# Shaping a minibinder for a nicotinate-nucleotide adenylyltransferase

The starting design is a 90-residue minibinder that rests its second helix and the following loop against a probable nicotinate-nucleotide adenylyltransferase from unclassified Betaproteobacteria. All structures and binding outcomes here are computed predictions, not laboratory measurements.

Target: MRPLGVLGGTFDPVHNAHLELARTALAALDLERVLWIPTGAPRYREPPVAAAPHRVAMLELAIGGEPRYAIDERELAPGGSGYSYDMLASLRSELTGISLVLLMGADQYSKIETWHRWRELPRLCRIAVFARPGWPEPPASVTRVSMPPLAVSGTEIRACIARGDDVSAMLPPAVLDYIRTHHLYGHP

Starting design: MAIRVRRLRFRSRAARLRFLRRLRRRYERLARRRGLSPAEEAFLQRIEFLIVFYSRFRYHPRPGGFGLVISVDEDGNKSVEDTDFEEDVR

Predicted complex (target, then binder):
Amino acid sequence: MRPLGVLGGTFDPVHNAHLELARTALAALDLERVLWIPTGAPRYREPPVAAAPHRVAMLELAIGGEPRYAIDERELAPGGSGYSYDMLASLRSELTGISLVLLMGADQYSKIETWHRWRELPRLCRIAVFARPGWPEPPASVTRVSMPPLAVSGTEIRACIARGDDVSAMLPPAVLDYIRTHHLYGHP
Amino acid sequence: MAIRVRRLRFRSRAARLRFLRRLRRRYERLARRRGLSPAEEAFLQRIEFLIVFYSRFRYHPRPGGFGLVISVDEDGNKSVEDTDFEEDVR
């Protein structure tokens, strides 16, 4: 059976770089599906700006219509540890007949040593790192994937919205409409 | 290559899950009685994946609803796919 891609993130909001990564991963890694896993409040990072229900709603709007995508809300449940290791171990226990591929950008991988039990992650999944110009090549122990660079981040989008700048090129129209309707990120 | 293809449509998410769970129970019983061939094990693993996927994760099938395609190859080996991919090519 083809492997299951796992894409974790705050998705605050979900944007075109997330979508391009998932689209590239499906083809390059011959994935069965991509499972989008929105995270709750990180233990050692600033909490997300938008509440979890809004982030899930925006994610639904962004990935709706692609049957190869699904959302797993396990990281949003009360009592979750917030660790990717625990999420992957839980997922693997439910899906015993399929291998997992953890999907991340080279910028995320550069911080992999800060992740809880990061040395043990390869026991649970293969790691696929999406290369970016100007970032070091990851070790041969991980899968390296090329994708077009997209200079889009949640932090940049939130800053642009707060200033009143146009972000329509950075995220799907339905997500932008949601942000405007619910006055997220400082939108009037 | 498939020599027989059966297309199934279900009126609900629950009806498709009931069918898959019934099919899983049939193969689990077969496993206990005589064991499964590698192809039968692969078929059961596919059924188990679809059951977890449809029951545990939030997803939206494309318009056209809830379908399965069961294929039988020249050796009599079965495979199953959902039809959620088969819609609308723009």

The binder's F49, V52, F53 and F57 cover a largely hydrophobic surface that includes target L35, A70, L91, L95 and I98. Around them, binder R46, R56, R58 and D82 form salt bridges. Each trial modifies the best design so far, which we call the baseline.

## 1. F57R

Binder F57 sits in the loop, against target L35, D72, L91 and L95. What is your best estimate: does F57R strengthen, weaken or preserve binding?

It greatly weakens predicted binding, and the binder can no longer be placed reliably. Arginine might pair with target D72, but burying its charge among leucines probably costs too much.

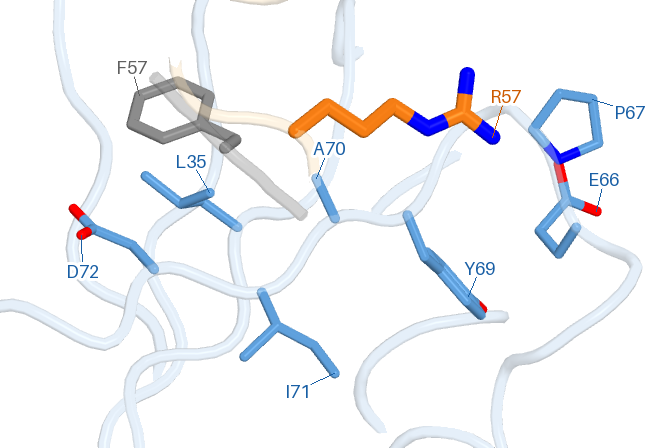
F57R overlaid on the earlier pose, with the old side chain gray, the new one orange and target residues, including L35 and D72, blue. Throughout, dashed lines are the polar contacts of just the one model drawn; the text follows the consensus of the predictions, so the two can differ.

## 2. R56P+Y59F

Binder R56, in the second helix, pairs with target E94, while the binder's loop residue Y59 touches target A70. Does R56P+Y59F damage binding?

It does; predicted binding suffers. P56 loses the salt bridge, and F59 reaches target V56, I71 and E73. The pose shifts, taking binder F57 off target L35, D72 and L91. Proline may distort the helix, though either substitution could be responsible.

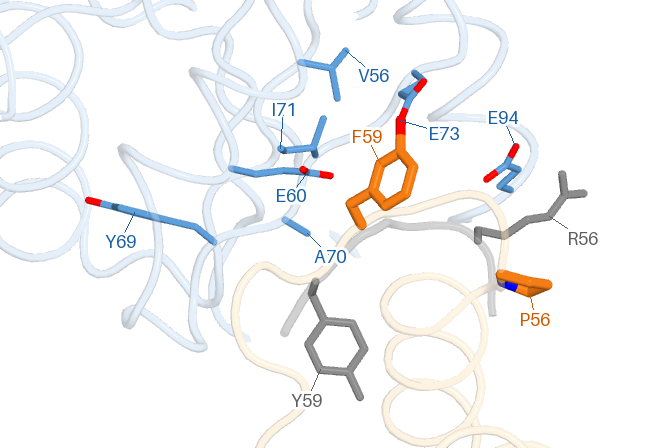
R56P+Y59F with target V56, A70, I71, E73 and E94.

## 3. R58H+D82Y

In the binder loop, R58 forms salt bridges with target E60 and E73 and a backbone hydrogen bond with target I71. Binder D82, in the third strand, pairs with target R33. Is it true that R58H+D82Y leaves binding unaffected?

No, predicted binding drops sharply, and no dependable pose emerges. Removing charge pairs at separate sites is the likely cause, but we cannot apportion the loss.

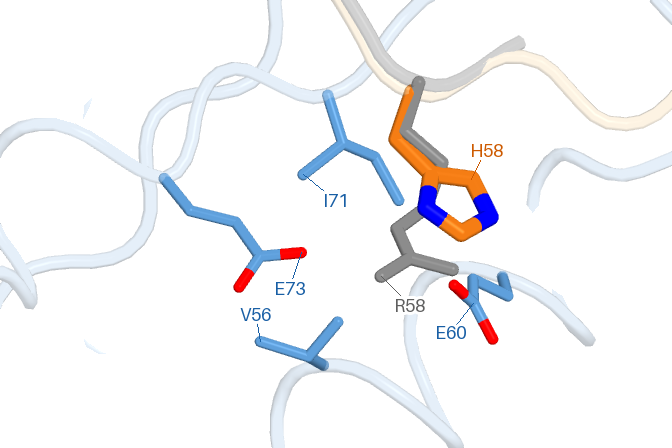
R58H with target E60, I71 and E73.

## 4. F85T

F85, in the binder's tail, lies against target R33, P67 and R68. Would you expect F85T to strengthen, weaken or preserve binding?

Preserve it, by this prediction, and the baseline stays. T85 makes no lasting contact, while binder H60 gains one with target G64. The ring at 85 appears dispensable.

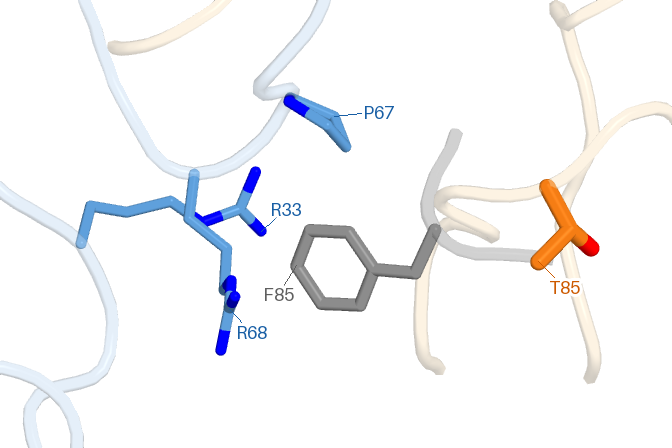
F85T with target R33, P67 and R68.

## 5. R62W+D82N

The binder's loop residue R62 rests on target P67, and its D82 pairs with target R33. Does R62W+D82N harm binding?

It does; modelled binding weakens. W62 lies against target G65 instead, and N82 only grazes target R33 and P67. The lost salt bridge may explain this, though the bulky tryptophan could contribute.

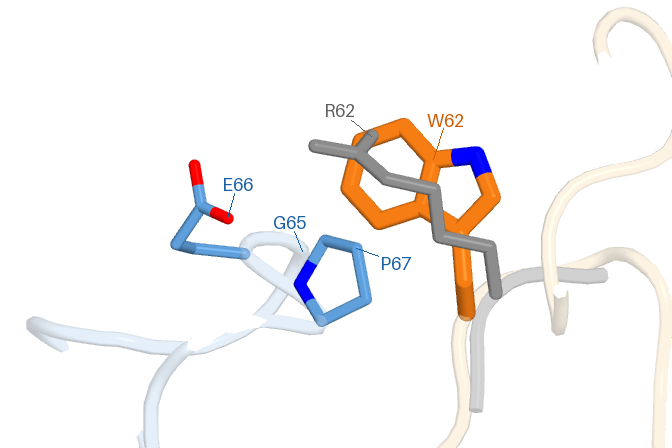
R62W with target G65, E66 and P67.

## 6. F49A

From the second helix, binder F49 contacts target M1, E32, R33, L95 and I98. Would F49A leave binding unchanged?

No, predicted binding falls. Alanine only brushes target M1, L95 and I98. Elsewhere, binder R58 loses its packing against target I71, and binder H60 meets target G64. A methyl group presumably cannot fill the space the ring leaves.

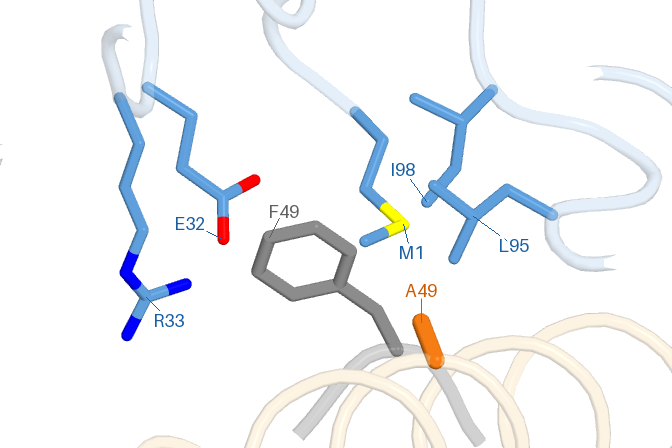
F49A with target M1, E32, R33, L95 and I98.

## 7. R58K+Y59Q

Besides its salt bridges, binder R58 lies against target E60 and I71; its neighbor Y59 touches target A70. What is your estimate for R58K+Y59Q: stronger, weaker or the same?

Weaker, by this prediction. K58 keeps the salt bridges and backbone hydrogen bond but loses the packing, and Q59 merely skims target Y69 and A70. Binder H60 gains contact with target E60. Preserving charge alone seems insufficient in this loop.

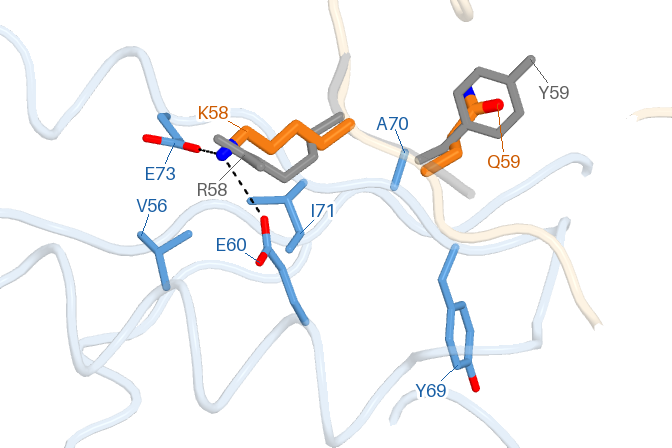
R58K+Y59Q with target E60, Y69, A70, I71 and E73.

## 8. R56W+H60Q

Binder R56 pairs with target E94, and binder H60, in the loop, just reaches target E60. Does R56W+H60Q damage binding?

It does; predicted binding suffers badly. The pose is too uncertain to show why, though trading a salt bridge for a bulky ring is one possibility.

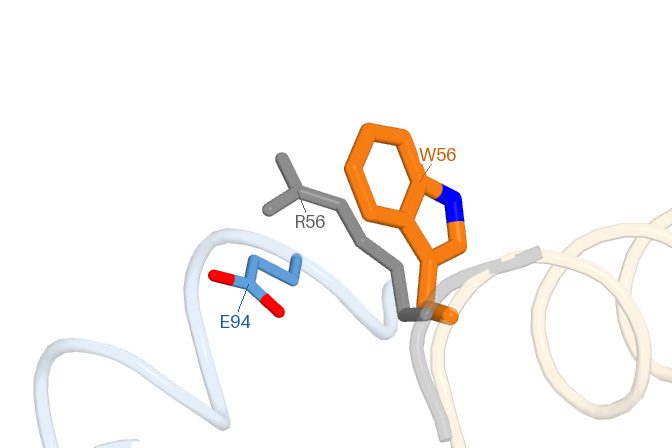
R56W with target E94.

## 9. F57I+D84T

Binder F57 spans target L35, D72, L91 and L95, while D84 in the binder's tail touches target P67. Is binding indifferent to F57I+D84T?

No, it is predicted to drop. I57 retains target L35 and D72 but loses L91 and L95, and T84 has no stable partner. Isoleucine is hydrophobic but probably too short, although the tail substitution may also matter.

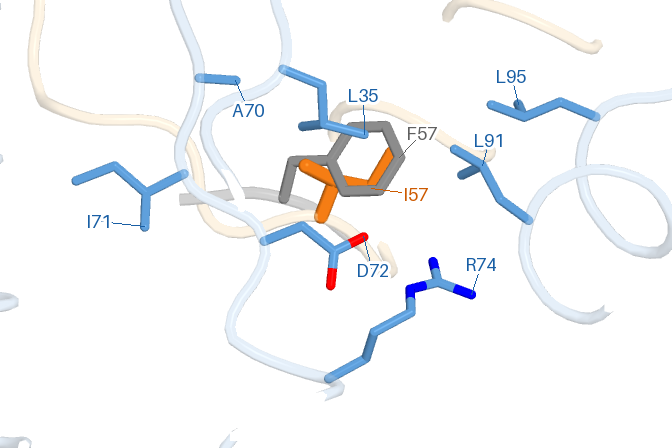
F57I with target L35, D72, L91 and L95.

## 10. Q45N+L50F

On the binder's second helix, Q45 grazes target M1 and G97, and L50 grazes target R33. Does Q45N+L50F strengthen, weaken or preserve binding?

It strengthens predicted binding, and both substitutions enter the baseline. N45 and F50 still only brush target M1 and R33, respectively, and binder R46 moves near the like charge of target R2. These contacts do not explain the gain.

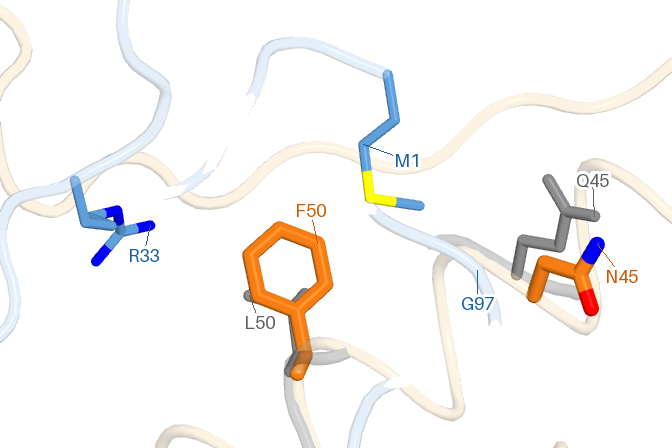
Q45N+L50F with target M1, R33 and G97.

## 11. F49W

Binder F49 now rests against target M1, E32 and I98. Does F49W hurt binding?

It does; predicted binding falls steeply. W49 keeps target E32 and I98 but loses M1. Since alanine also fares worse, this site seems to favor the size and shape of phenylalanine.

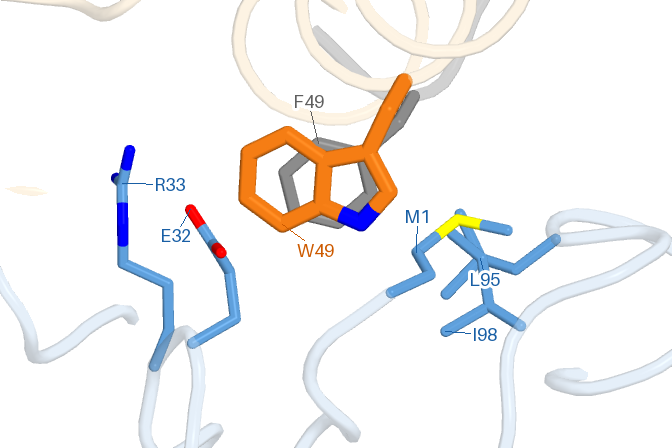
F49W with target M1, E32 and I98.

## 12. H60F

In this baseline, binder H60 forms a hydrogen bond with target E60. Is it true that H60F leaves binding unaffected?

No, predicted binding rises, and H60F joins the baseline. The new ring settles against target I63, G64, Y69 and I71. Covering this mostly nonpolar patch probably outweighs the lost hydrogen bond, for which water competes anyway.

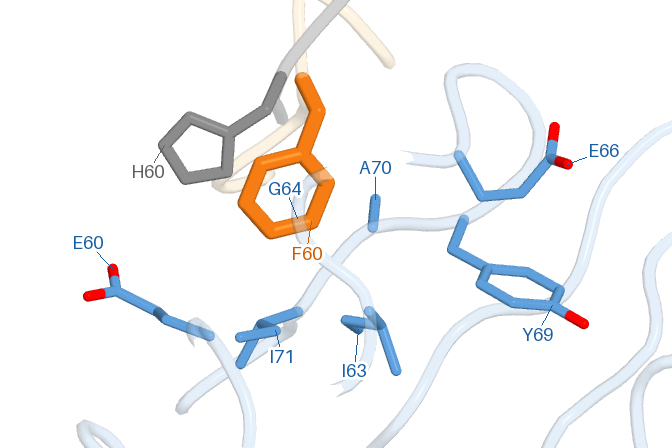
H60F with target E60, I63, G64, Y69 and I71.

## 13. F50Q+R58V

Binder F50 lightly touches target E32 and R33, while binder R58 engages target E60, I71 and E73. Do you estimate that F50Q+R58V strengthens, weakens or preserves binding?

It weakens it greatly, by this prediction. Q50 has no lasting contact, and V58 keeps only the backbone hydrogen bond to target I71. Losing arginine's salt bridges and packing is a likely cause, though F50Q may share the cost.

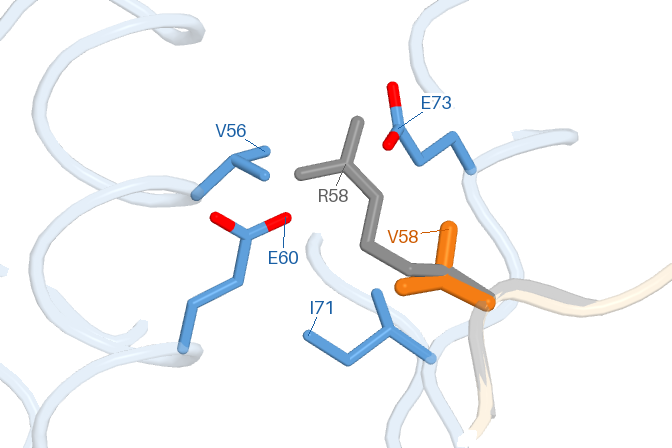
R58V with target E60, I71 and E73.

## 14. N45D+D82V

Binder N45 now rests on target G97, and binder D82 still pairs with target R33. Does N45D+D82V impair binding?

It does; computed binding declines. D45 only grazes target M1, and V82 replaces the salt bridge with a backbone hydrogen bond. Binder F50 and Y54 gain contact with target R33, but binder F60 loses target I63. The missing charge pair is again a plausible, unisolated cause.

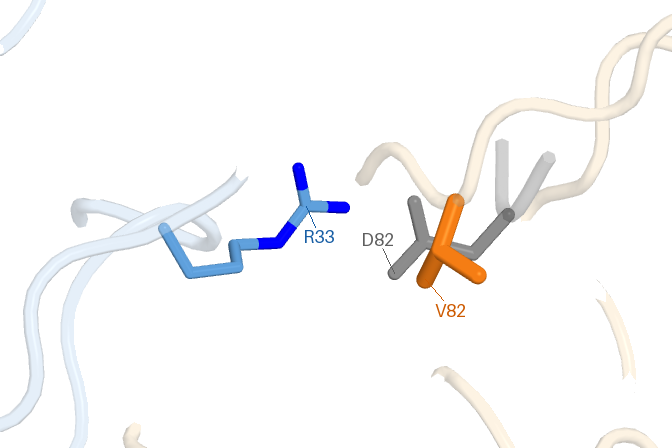
D82V with target R33.

## 15. F53A

Binder F53 extends from the second helix onto target R33 and A70. Would binding stay the same with F53A?

No, it is expected to drop. A53 makes no persistent contact, and binder F57 exchanges target L95 for A70. The ring at 53 probably both covers the target and helps position F57.

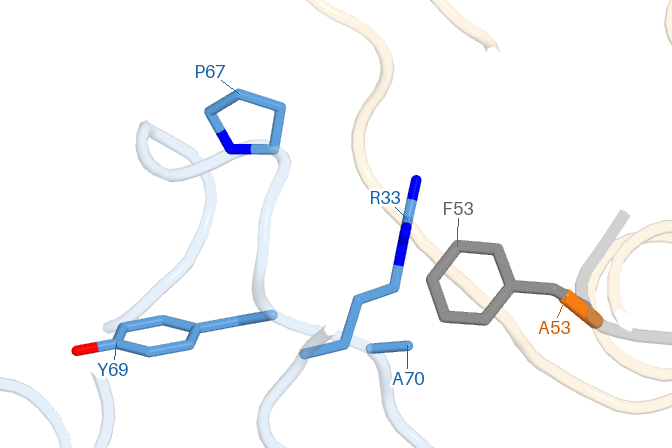
F53A with target R33 and A70.

## 16. V52I+F85T

Binder V52, in the second helix, touches target L95, while binder F85 now has no regular partner. Which way, if any, does V52I+F85T move binding?

Predicted binding strengthens, and both substitutions are carried forward. I52 stays on target L95, and T85 lies against target P67 and R68. Isoleucine may fit more snugly, but although F85T alone is neutral in trial 4, the baseline has changed, so either could contribute.

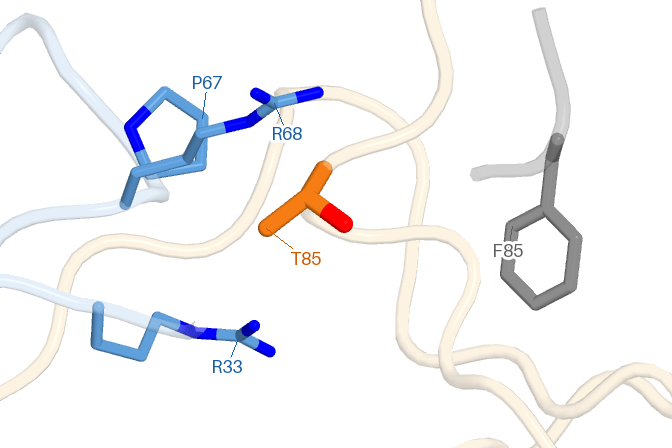
F85T with target R33, P67 and R68, the old binder overlaid on the new pose.

## 17. N45V

Here binder N45 only skims target M1. Does N45V damage binding?

It doesn't; predicted binding is stable, and the baseline keeps N45. V45 contacts target G97, while binder R56 comes near the like charge of target R74. This peripheral position apparently tolerates a small nonpolar side chain.

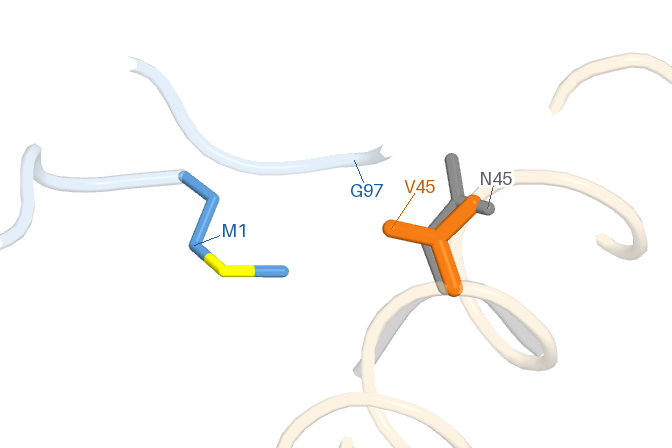
N45V with target M1 and G97.

## 18. F49A+T85W

Binder F49 contacts target M1, E32 and I98, and binder T85 contacts target P67 and R68. Is it true that F49A+T85W makes no difference?

No, predicted binding drops sharply. A49 scarcely reaches the target, W85 finds no stable contact, and binder F57 loses target L95. The loss is consistent with trial 6, and T85W may add to it.

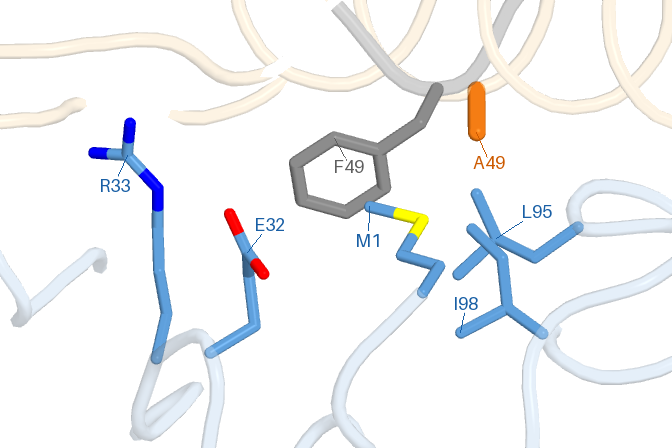
F49A with target M1, E32, L95 and I98.

## What this target wants from a binder

The best design overall carries Q45N+L50F+V52I+H60F+F85T. It is predicted to bind far better than the start, with a confidently modelled interface.

Final design: MAIRVRRLRFRSRAARLRFLRRLRRRYERLARRRGLSPAEEAFLNRIEFFIIFYSRFRYFPRPGGFGLVISVDEDGNKSVEDTDTEEDVR

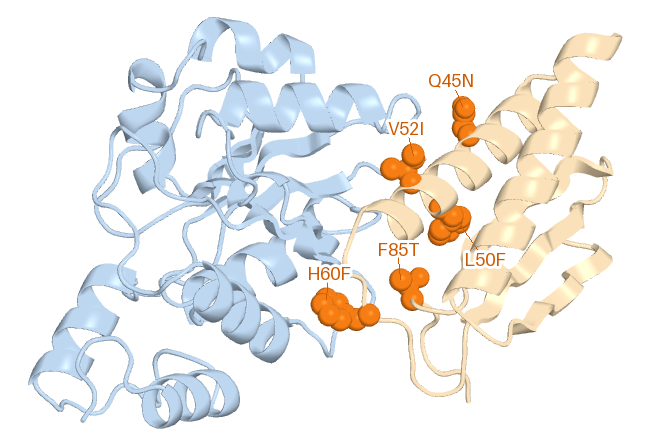
The final complex, with the target pale blue, the binder pale orange and side chains that differ from the start as orange spheres.

The predictions favor phenylalanines along the binder's helix and loop: F49 against target M1 and I98, F53 over target R33 and A70, F57 among target L35, L91 and L95, and F60 on target I63, Y69 and I71. H60F is the only gain traced to a single substitution. N45 with F50, and I52 with T85, are supported as pairs.

Around these rings, the predictions favor complementary charges: binder R58 facing target E60 and E73, its backbone bonded to target I71, and binder D82 facing target R33. They also favor keeping binder R56 and Y59, although the evidence for all these positions comes from paired substitutions.

The changes to avoid, by these predictions, are shrinking binder F49, F53 or F57, enlarging F49 to tryptophan, putting a positive charge at 57, and giving up the salt bridges at 58 and 82.